Designing a minibinder for an IrrE N-terminal-like protein

The surface this binder covers belongs to an IrrE N-terminal-like domain-containing protein from Virgibacillus. It takes in the start of the chain, a largely hydrophobic loop with the helix that follows, and a polar stretch near the C-terminus.

The target sequence: MSYRTTPLEEGIKNLYMKLGITEPEYPIEELAVNLNIHLSYQKKPCLQQRGTIYLNPYLSSKKQKELFFYELSHVLPHVGIQLFMPKLFKSLQEHKANYIALHLAIPTFMLQKVNFPLYHEDAIANVANQFKVTTEFSQKRLHVYRNQVNQNLNIL

The starting binder, 69 residues long: MTVNQAYDYLEAGDYSKAKDVLAVLVRKKFKRQGIDTTELEELIKEVSKNPSPESLEYLFQLLYTPLDN

The two are predicted to dock like this:
Amino acid sequence: MSYRTTPLEEGIKNLYMKLGITEPEYPIEELAVNLNIHLSYQKKPCLQQRGTIYLNPYLSSKKQKELFFYELSHVLPHVGIQLFMPKLFKSLQEHKANYIALHLAIPTFMLQKVNFPLYHEDAIANVANQFKVTTEFSQKRLHVYRNQVNQNLNIL
Amino acid sequence: MTVNQAYDYLEAGDYSKAKDVLAVLVRKKFKRQGIDTTELEELIKEVSKNPSPESLEYLFQLLYTPLDN
Repeated sequence: MSYRTTPLEEGIKNLYMKLGITEPEYPIEELAVNLNIHLSYQKKPCLQQRGTIYLNPYLSSKKQKELFFYELSHVLPHVGIQLFMPKLFKSLQEHKANYIALHLAIPTFMLQKVNFPLYHEDAIANVANQFKVTTEFSQKRLHVYRNQVNQNLNIL
Repeated sequence: MTVNQAYDYLEAGDYSKAKDVLAVLVRKKFKRQGIDTTELEELIKEVSKNPSPESLEYLFQLLYTPLDN
């Protein structure tokens, strides 16, 4: 049984393939340039520039990457990955941004090329190391991935 | 119903039937976990007005992510 991908997973793959981004370790600065987003390492100002993502320079590089993708999830309407319900469910909106950020930072088509260790904890560490994110972030992504795999297998 | 049926309808462009399958699966998940379905039913109603790959993603999200009380 092959892994079945959602429209979000396909949309991210199509975007990244168009931009030539196919490997887990890619600079967020290059991604920002390709998406015409200015990346600024400073505390968020009171008056923010359009098309700018502000990253706190005192965060670790892993946390900065996670924050980048969280902020990116809010501006992707211009590439066809828009949330259609901005007013309906505030809590669902917040969970969706985190959900999208997990997929943007650790895309399915890249994740599928990873050689997973036998044990789940080792897989979490491996993915965290390859994608330069915290183990907590990696764990959340792999949890979603495993749930999707398990649901695909339940046709038996 | 299985999630593979939803994917089959999605790939065929039958978003309304994909929505029907996903809605059944997510309702079962909410029921098994004892989670109030009021907001879920509002989401399903909204998706049903014009089902699309983008709107179906919300149902996939609910299916694949942990649900809070």

All structures and shifts in binding here are computed by a model, not measured. Each design changes the current lead, the best binder so far, beginning with the sequence above.

1. As for E to K at position 11, E to Q at position 39 and V to L at position 47, the binder is predicted to bind about as well as before. Position 11 loses its salt bridge to target R4, position 39 stays against target F89, and position 47 now reaches target F84. Gain and loss may cancel, and the changes are dropped.

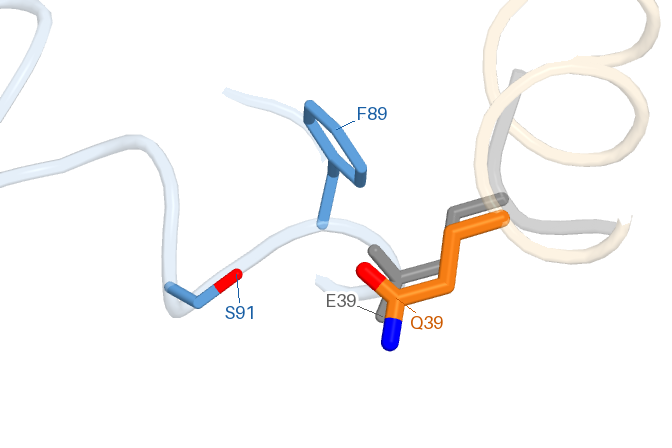
E to Q at position 39, with the old side chain gray, the new one orange, and target F89 and S91 blue. Only one of the repeated predictions is pictured each time, with dashes for its possible hydrogen bonds; only those that persist from model to model count as bonds in the text.

2. Against the current lead, E to L at position 42, E to A at position 46 and S to N at position 55 are predicted to make a far poorer binder. Originally, binder E46 rests on target F84, while the other two only graze the same loop. The variant cannot be placed reliably, leaving the cause unclear.

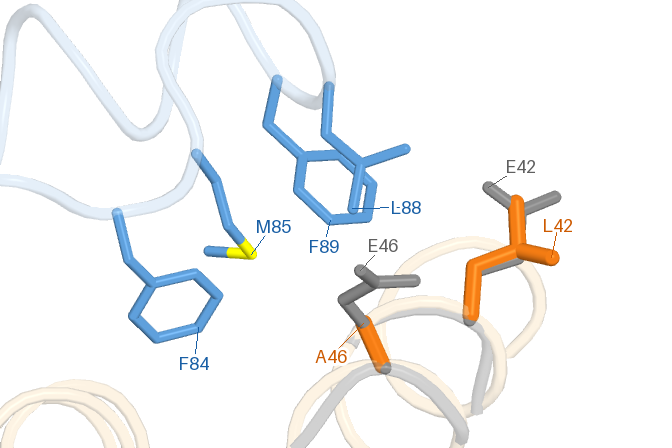
E to A at position 46 and E to L at position 42, overlaid on the earlier pose near target F84 and F89.

3. With Y to R at position 7, E to P at position 57 and F to M at position 60 in place, the binder is expected to fall far short of the current lead. Beforehand, binder Y7 hydrogen-bonds to target R4 and Q148, binder E57 to target T6, L8 and Y99, and binder F60 covers target T6 and P7. No dependable complex emerges. Proline may disturb the binder's fourth helix, but no change is tested alone.

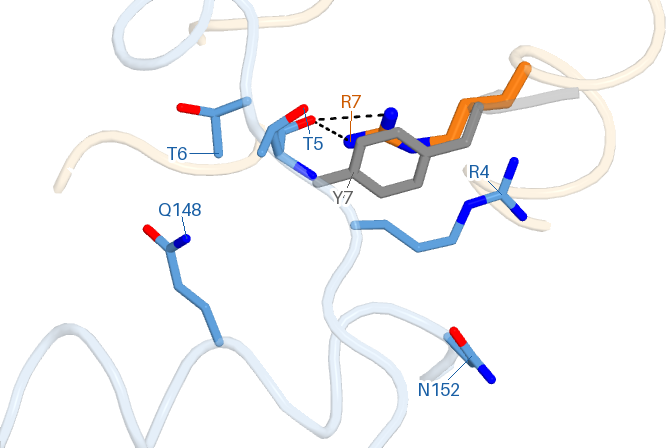
Y to R at position 7, near target R4, T6 and Q148.

4. With Y to D at position 58, the modelled association seems to deteriorate sharply. The tyrosine lies against target L83, F84, M85, L92 and K96, hydrogen-bonding to K96 and the F84 backbone. The variant finds no convincing bound position, suggesting that this particular binder depends on those contacts.

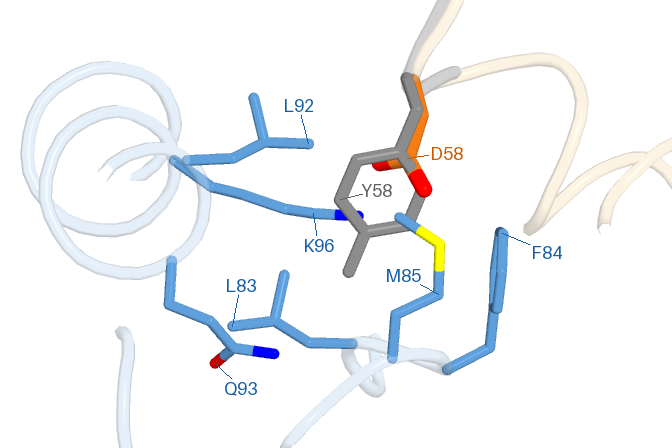
Y to D at position 58, overlaid on the earlier pose near target F84, M85 and K96.

5. V to T at position 3, E to M at position 42 and L to M at position 62: predicted binding deteriorates versus the current lead. The methionines settle onto target F89 and L92 respectively, but position 3 nearly loses contact with target Q151. Added hydrophobic contact brings no net benefit here.

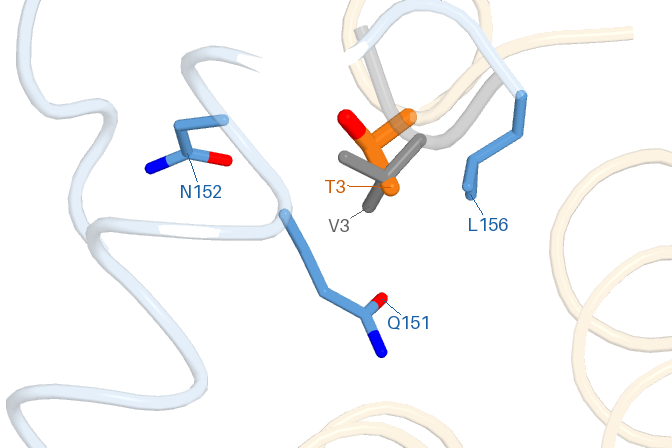
V to T at position 3, near target Q151 and N152.

6. For Q to M at position 61, predicted engagement with the target intensifies greatly, and this design becomes the current lead. Glutamine, on the fourth helix, contacts target K96 and Y99; methionine adds target L92 and H95. Its flexible, nonpolar chain probably suits this patch of rings and aliphatic carbons. Nearby, binder T65 gains a hydrogen bond to target H95.

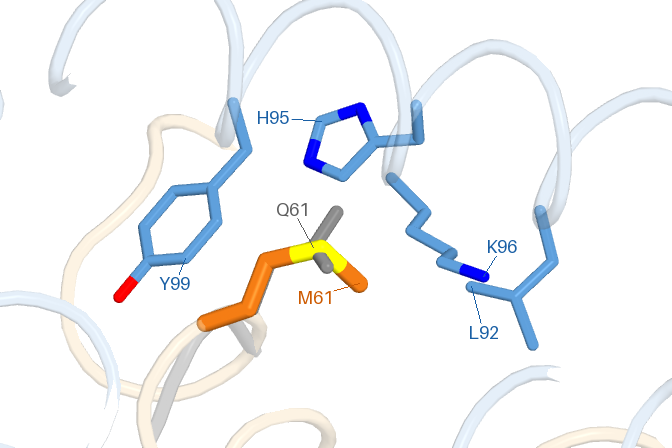
Q to M at position 61, among target L92, H95, K96 and Y99.

7. As for P to F at position 53, Y to H at position 64 and T to H at position 65, the binder ends up with far worse predicted binding. Position 53 still meets target P7. Position 64 trades its backbone hydrogen bond with target N147 for a bond to target Q151, and position 65 loses its bond to target H95. The altered bonding may contribute.

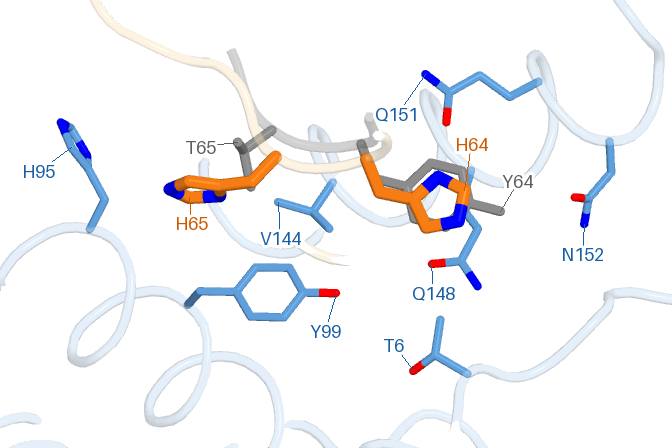
Y to H at position 64 and T to H at position 65, near target H95, Y99, Q148 and Q151.

8. Against the current lead, T to N at position 2 is predicted to leave binding essentially unchanged. Both small polar residues sit against target N154, which may explain the tie. The current lead stands.

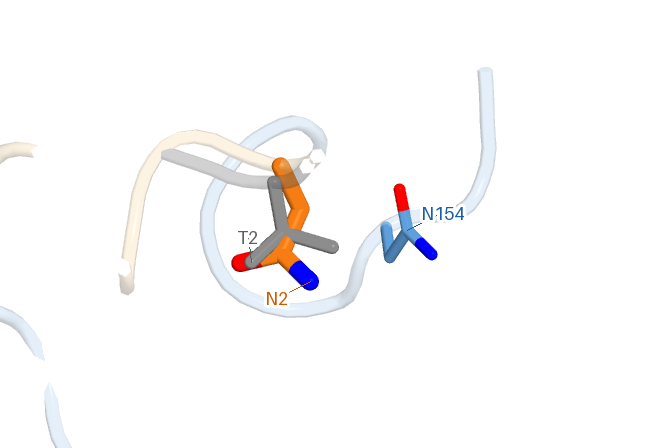
T to N at position 2, beside target N154.

9. With N to S at position 4, Y to F at position 58 and Y to L at position 64 in place, the binder is expected to underperform the current lead. Position 4 shifts its hydrogen bonding from target N152 to R4, and position 64 its packing from target Q151 toward V144 and N147. Lacking a hydroxyl, binder F58 still touches target I81 and K96 but bonds to neither, one possible cost.

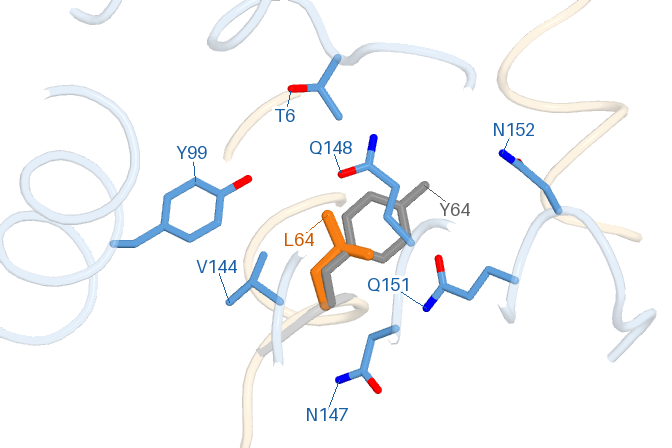
Y to L at position 64, near target V144, N147, Q148 and Q151.

10. With E to K at position 11, the modelled association seems to hold, and the current lead stays. The salt bridge from this first-helix position to target R4 disappears, so it appears dispensable, perhaps because binder D8 also pairs with that arginine.

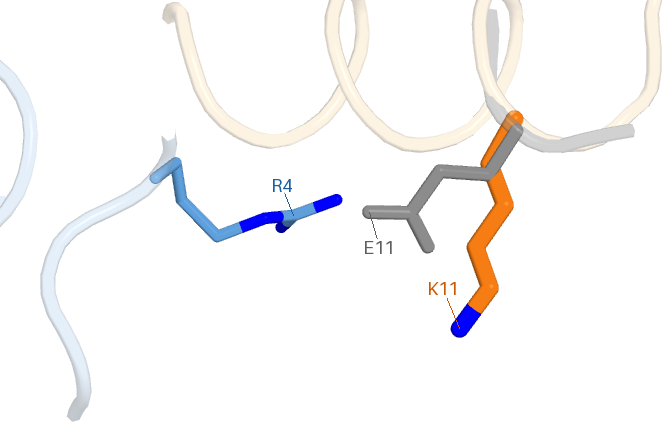
E to K at position 11, near target R4.

11. T to N at position 2, V to A at position 24 and Y to D at position 58: predicted binding improves, and all three enter the current lead. Position 2 stays on target N154, and position 24 has no lasting target contact either way. Binder D58 gives up target I81 and M85 but forms a salt bridge with target K96, while binder E54 gains target Q82 and L83. The same aspartate fares badly in design 4. Binder M61 may now anchor the region enough to accommodate it, though the accompanying changes could also matter.

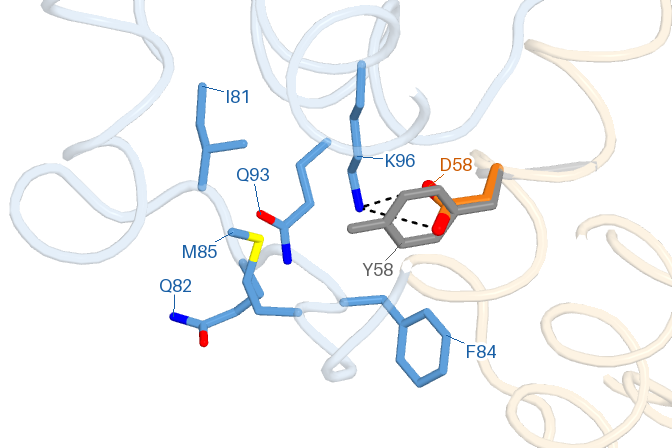
Y to D at position 58, near target I81, M85 and K96.

12. For M to K at position 61, predicted engagement fades drastically. Methionine lies against target H95, K96 and Y99, whereas the lysine variant yields no trustworthy complex. A positive charge is probably unwelcome so close to target K96.

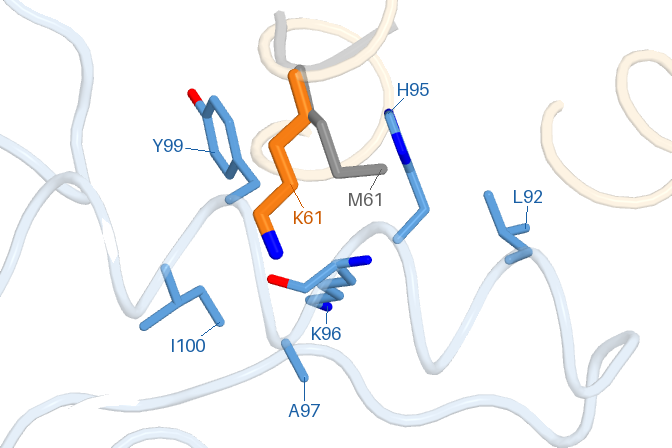
M to K at position 61, overlaid on the earlier pose near target H95, K96 and Y99.

13. As for T to Q at position 65, the binder ends up binding far worse in the prediction. Both residues, just past the fourth helix, touch target H95 and Y99, but the hydrogen bond moves from the histidine's side chain to its backbone. Contacts with target L83 and F84 also slip, suggesting that the longer residue shifts the binder.

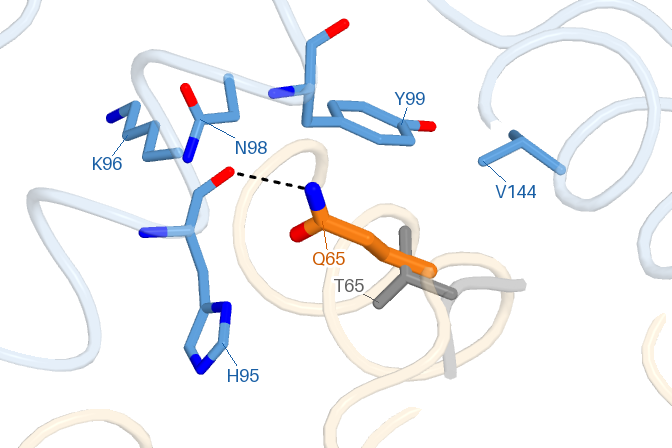
T to Q at position 65, beside target H95 and Y99.

14. Against the current lead, D to Y at position 8, E to S at position 11 and Y to I at position 64 are predicted to give a much poorer binder, with no reliable placement. Both acids that pair with target R4 are gone, as is the ring against target Q148 and Q151. Either loss could be responsible.

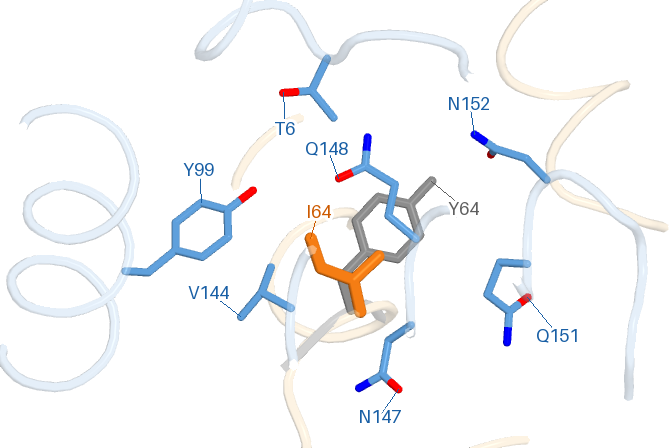
Y to I at position 64, overlaid on the earlier pose near target N147, Q148 and Q151.

15. With E to L at position 39 in place, the binder is expected to match the current lead, which is retained. This third-helix position still leans on target F89, and its lost hydrogen bond to target S91 seems to matter little.

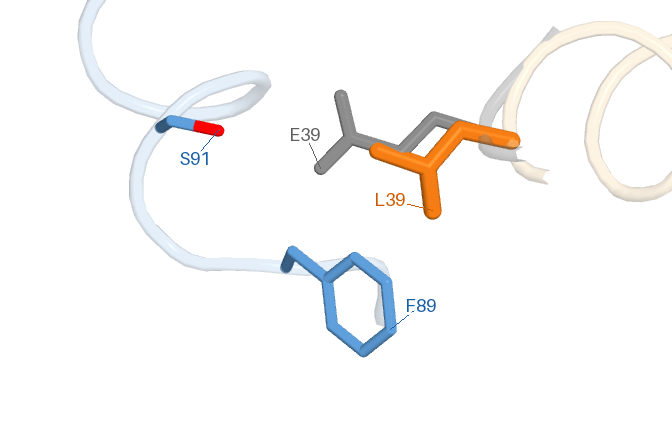
E to L at position 39, near target F89 and S91.

16. With L to M at position 43, the computed association seems to weaken. Leucine nestles against target L88, while methionine only brushes target F89. The branched side chain may seat the third helix better on this loop.

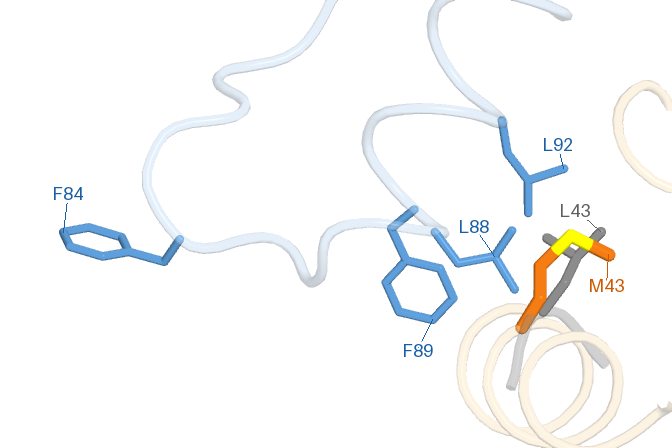
L to M at position 43, near target F84, L88 and F89.

17. L to V at position 62: predicted binding deteriorates steeply versus the current lead. Leucine only skims target L92 and H95, and valine only L92, so direct contacts hardly explain the drop. Valine, shorter and less suited to helices, may alter the binder's shape, consistent with contacts lost elsewhere to target Q82, L83 and F89.

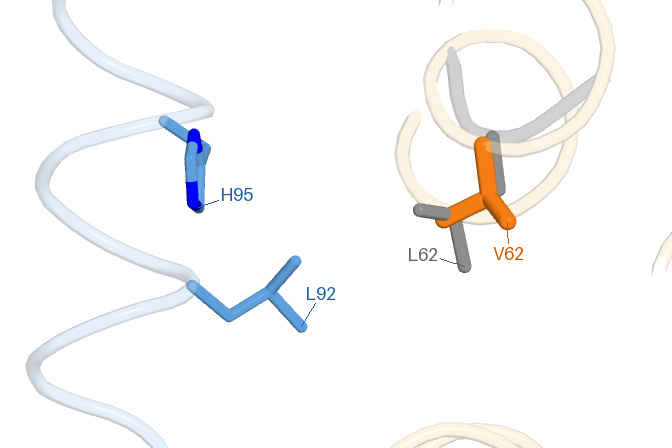
L to V at position 62, near target L92 and H95.

The best overall is design 11, predicted to bind far better than the start, with a confidently modelled interface. It carries T to N at position 2, V to A at position 24, Y to D at position 58 and Q to M at position 61.

Its sequence: MNVNQAYDYLEAGDYSKAKDVLAALVRKKFKRQGIDTTELEELIKEVSKNPSPESLEDLFMLLYTPLDN

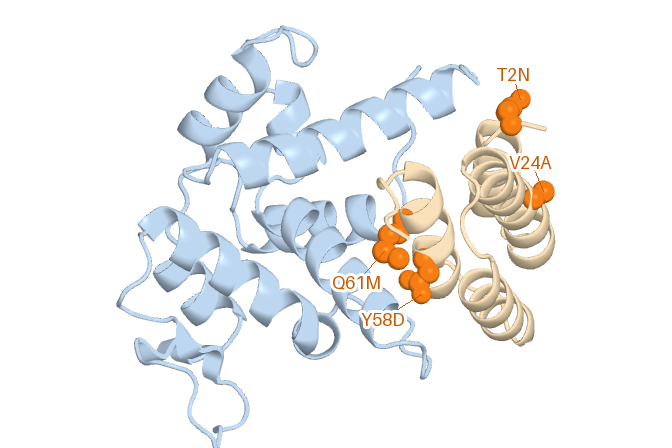
The final complex, with the target pale blue, the binder pale orange, and side chains that differ from the start as orange spheres.

The predictions favor an interface built around the binder's fourth helix. The clearest preference is for nonpolar methionine at position 61, against target H95, K96 and Y99, supported by leucine at 62 and a small, hydrogen-bonding threonine at 65. On the third helix, leucine is preferred at 43. Position 58 depends on context: aspartate pairs with target K96 in the final design, but is very costly in the starting one.

The predictions also favor keeping binder Y7, E46, E57, F60 and Y64, plus an acid facing target R4, although that evidence comes from combined changes. Binder positions 2, 11 and 39 tolerate the replacements tried. The changes to avoid are lysine at 61, valine at 62, methionine at 43 and a larger side chain at 65.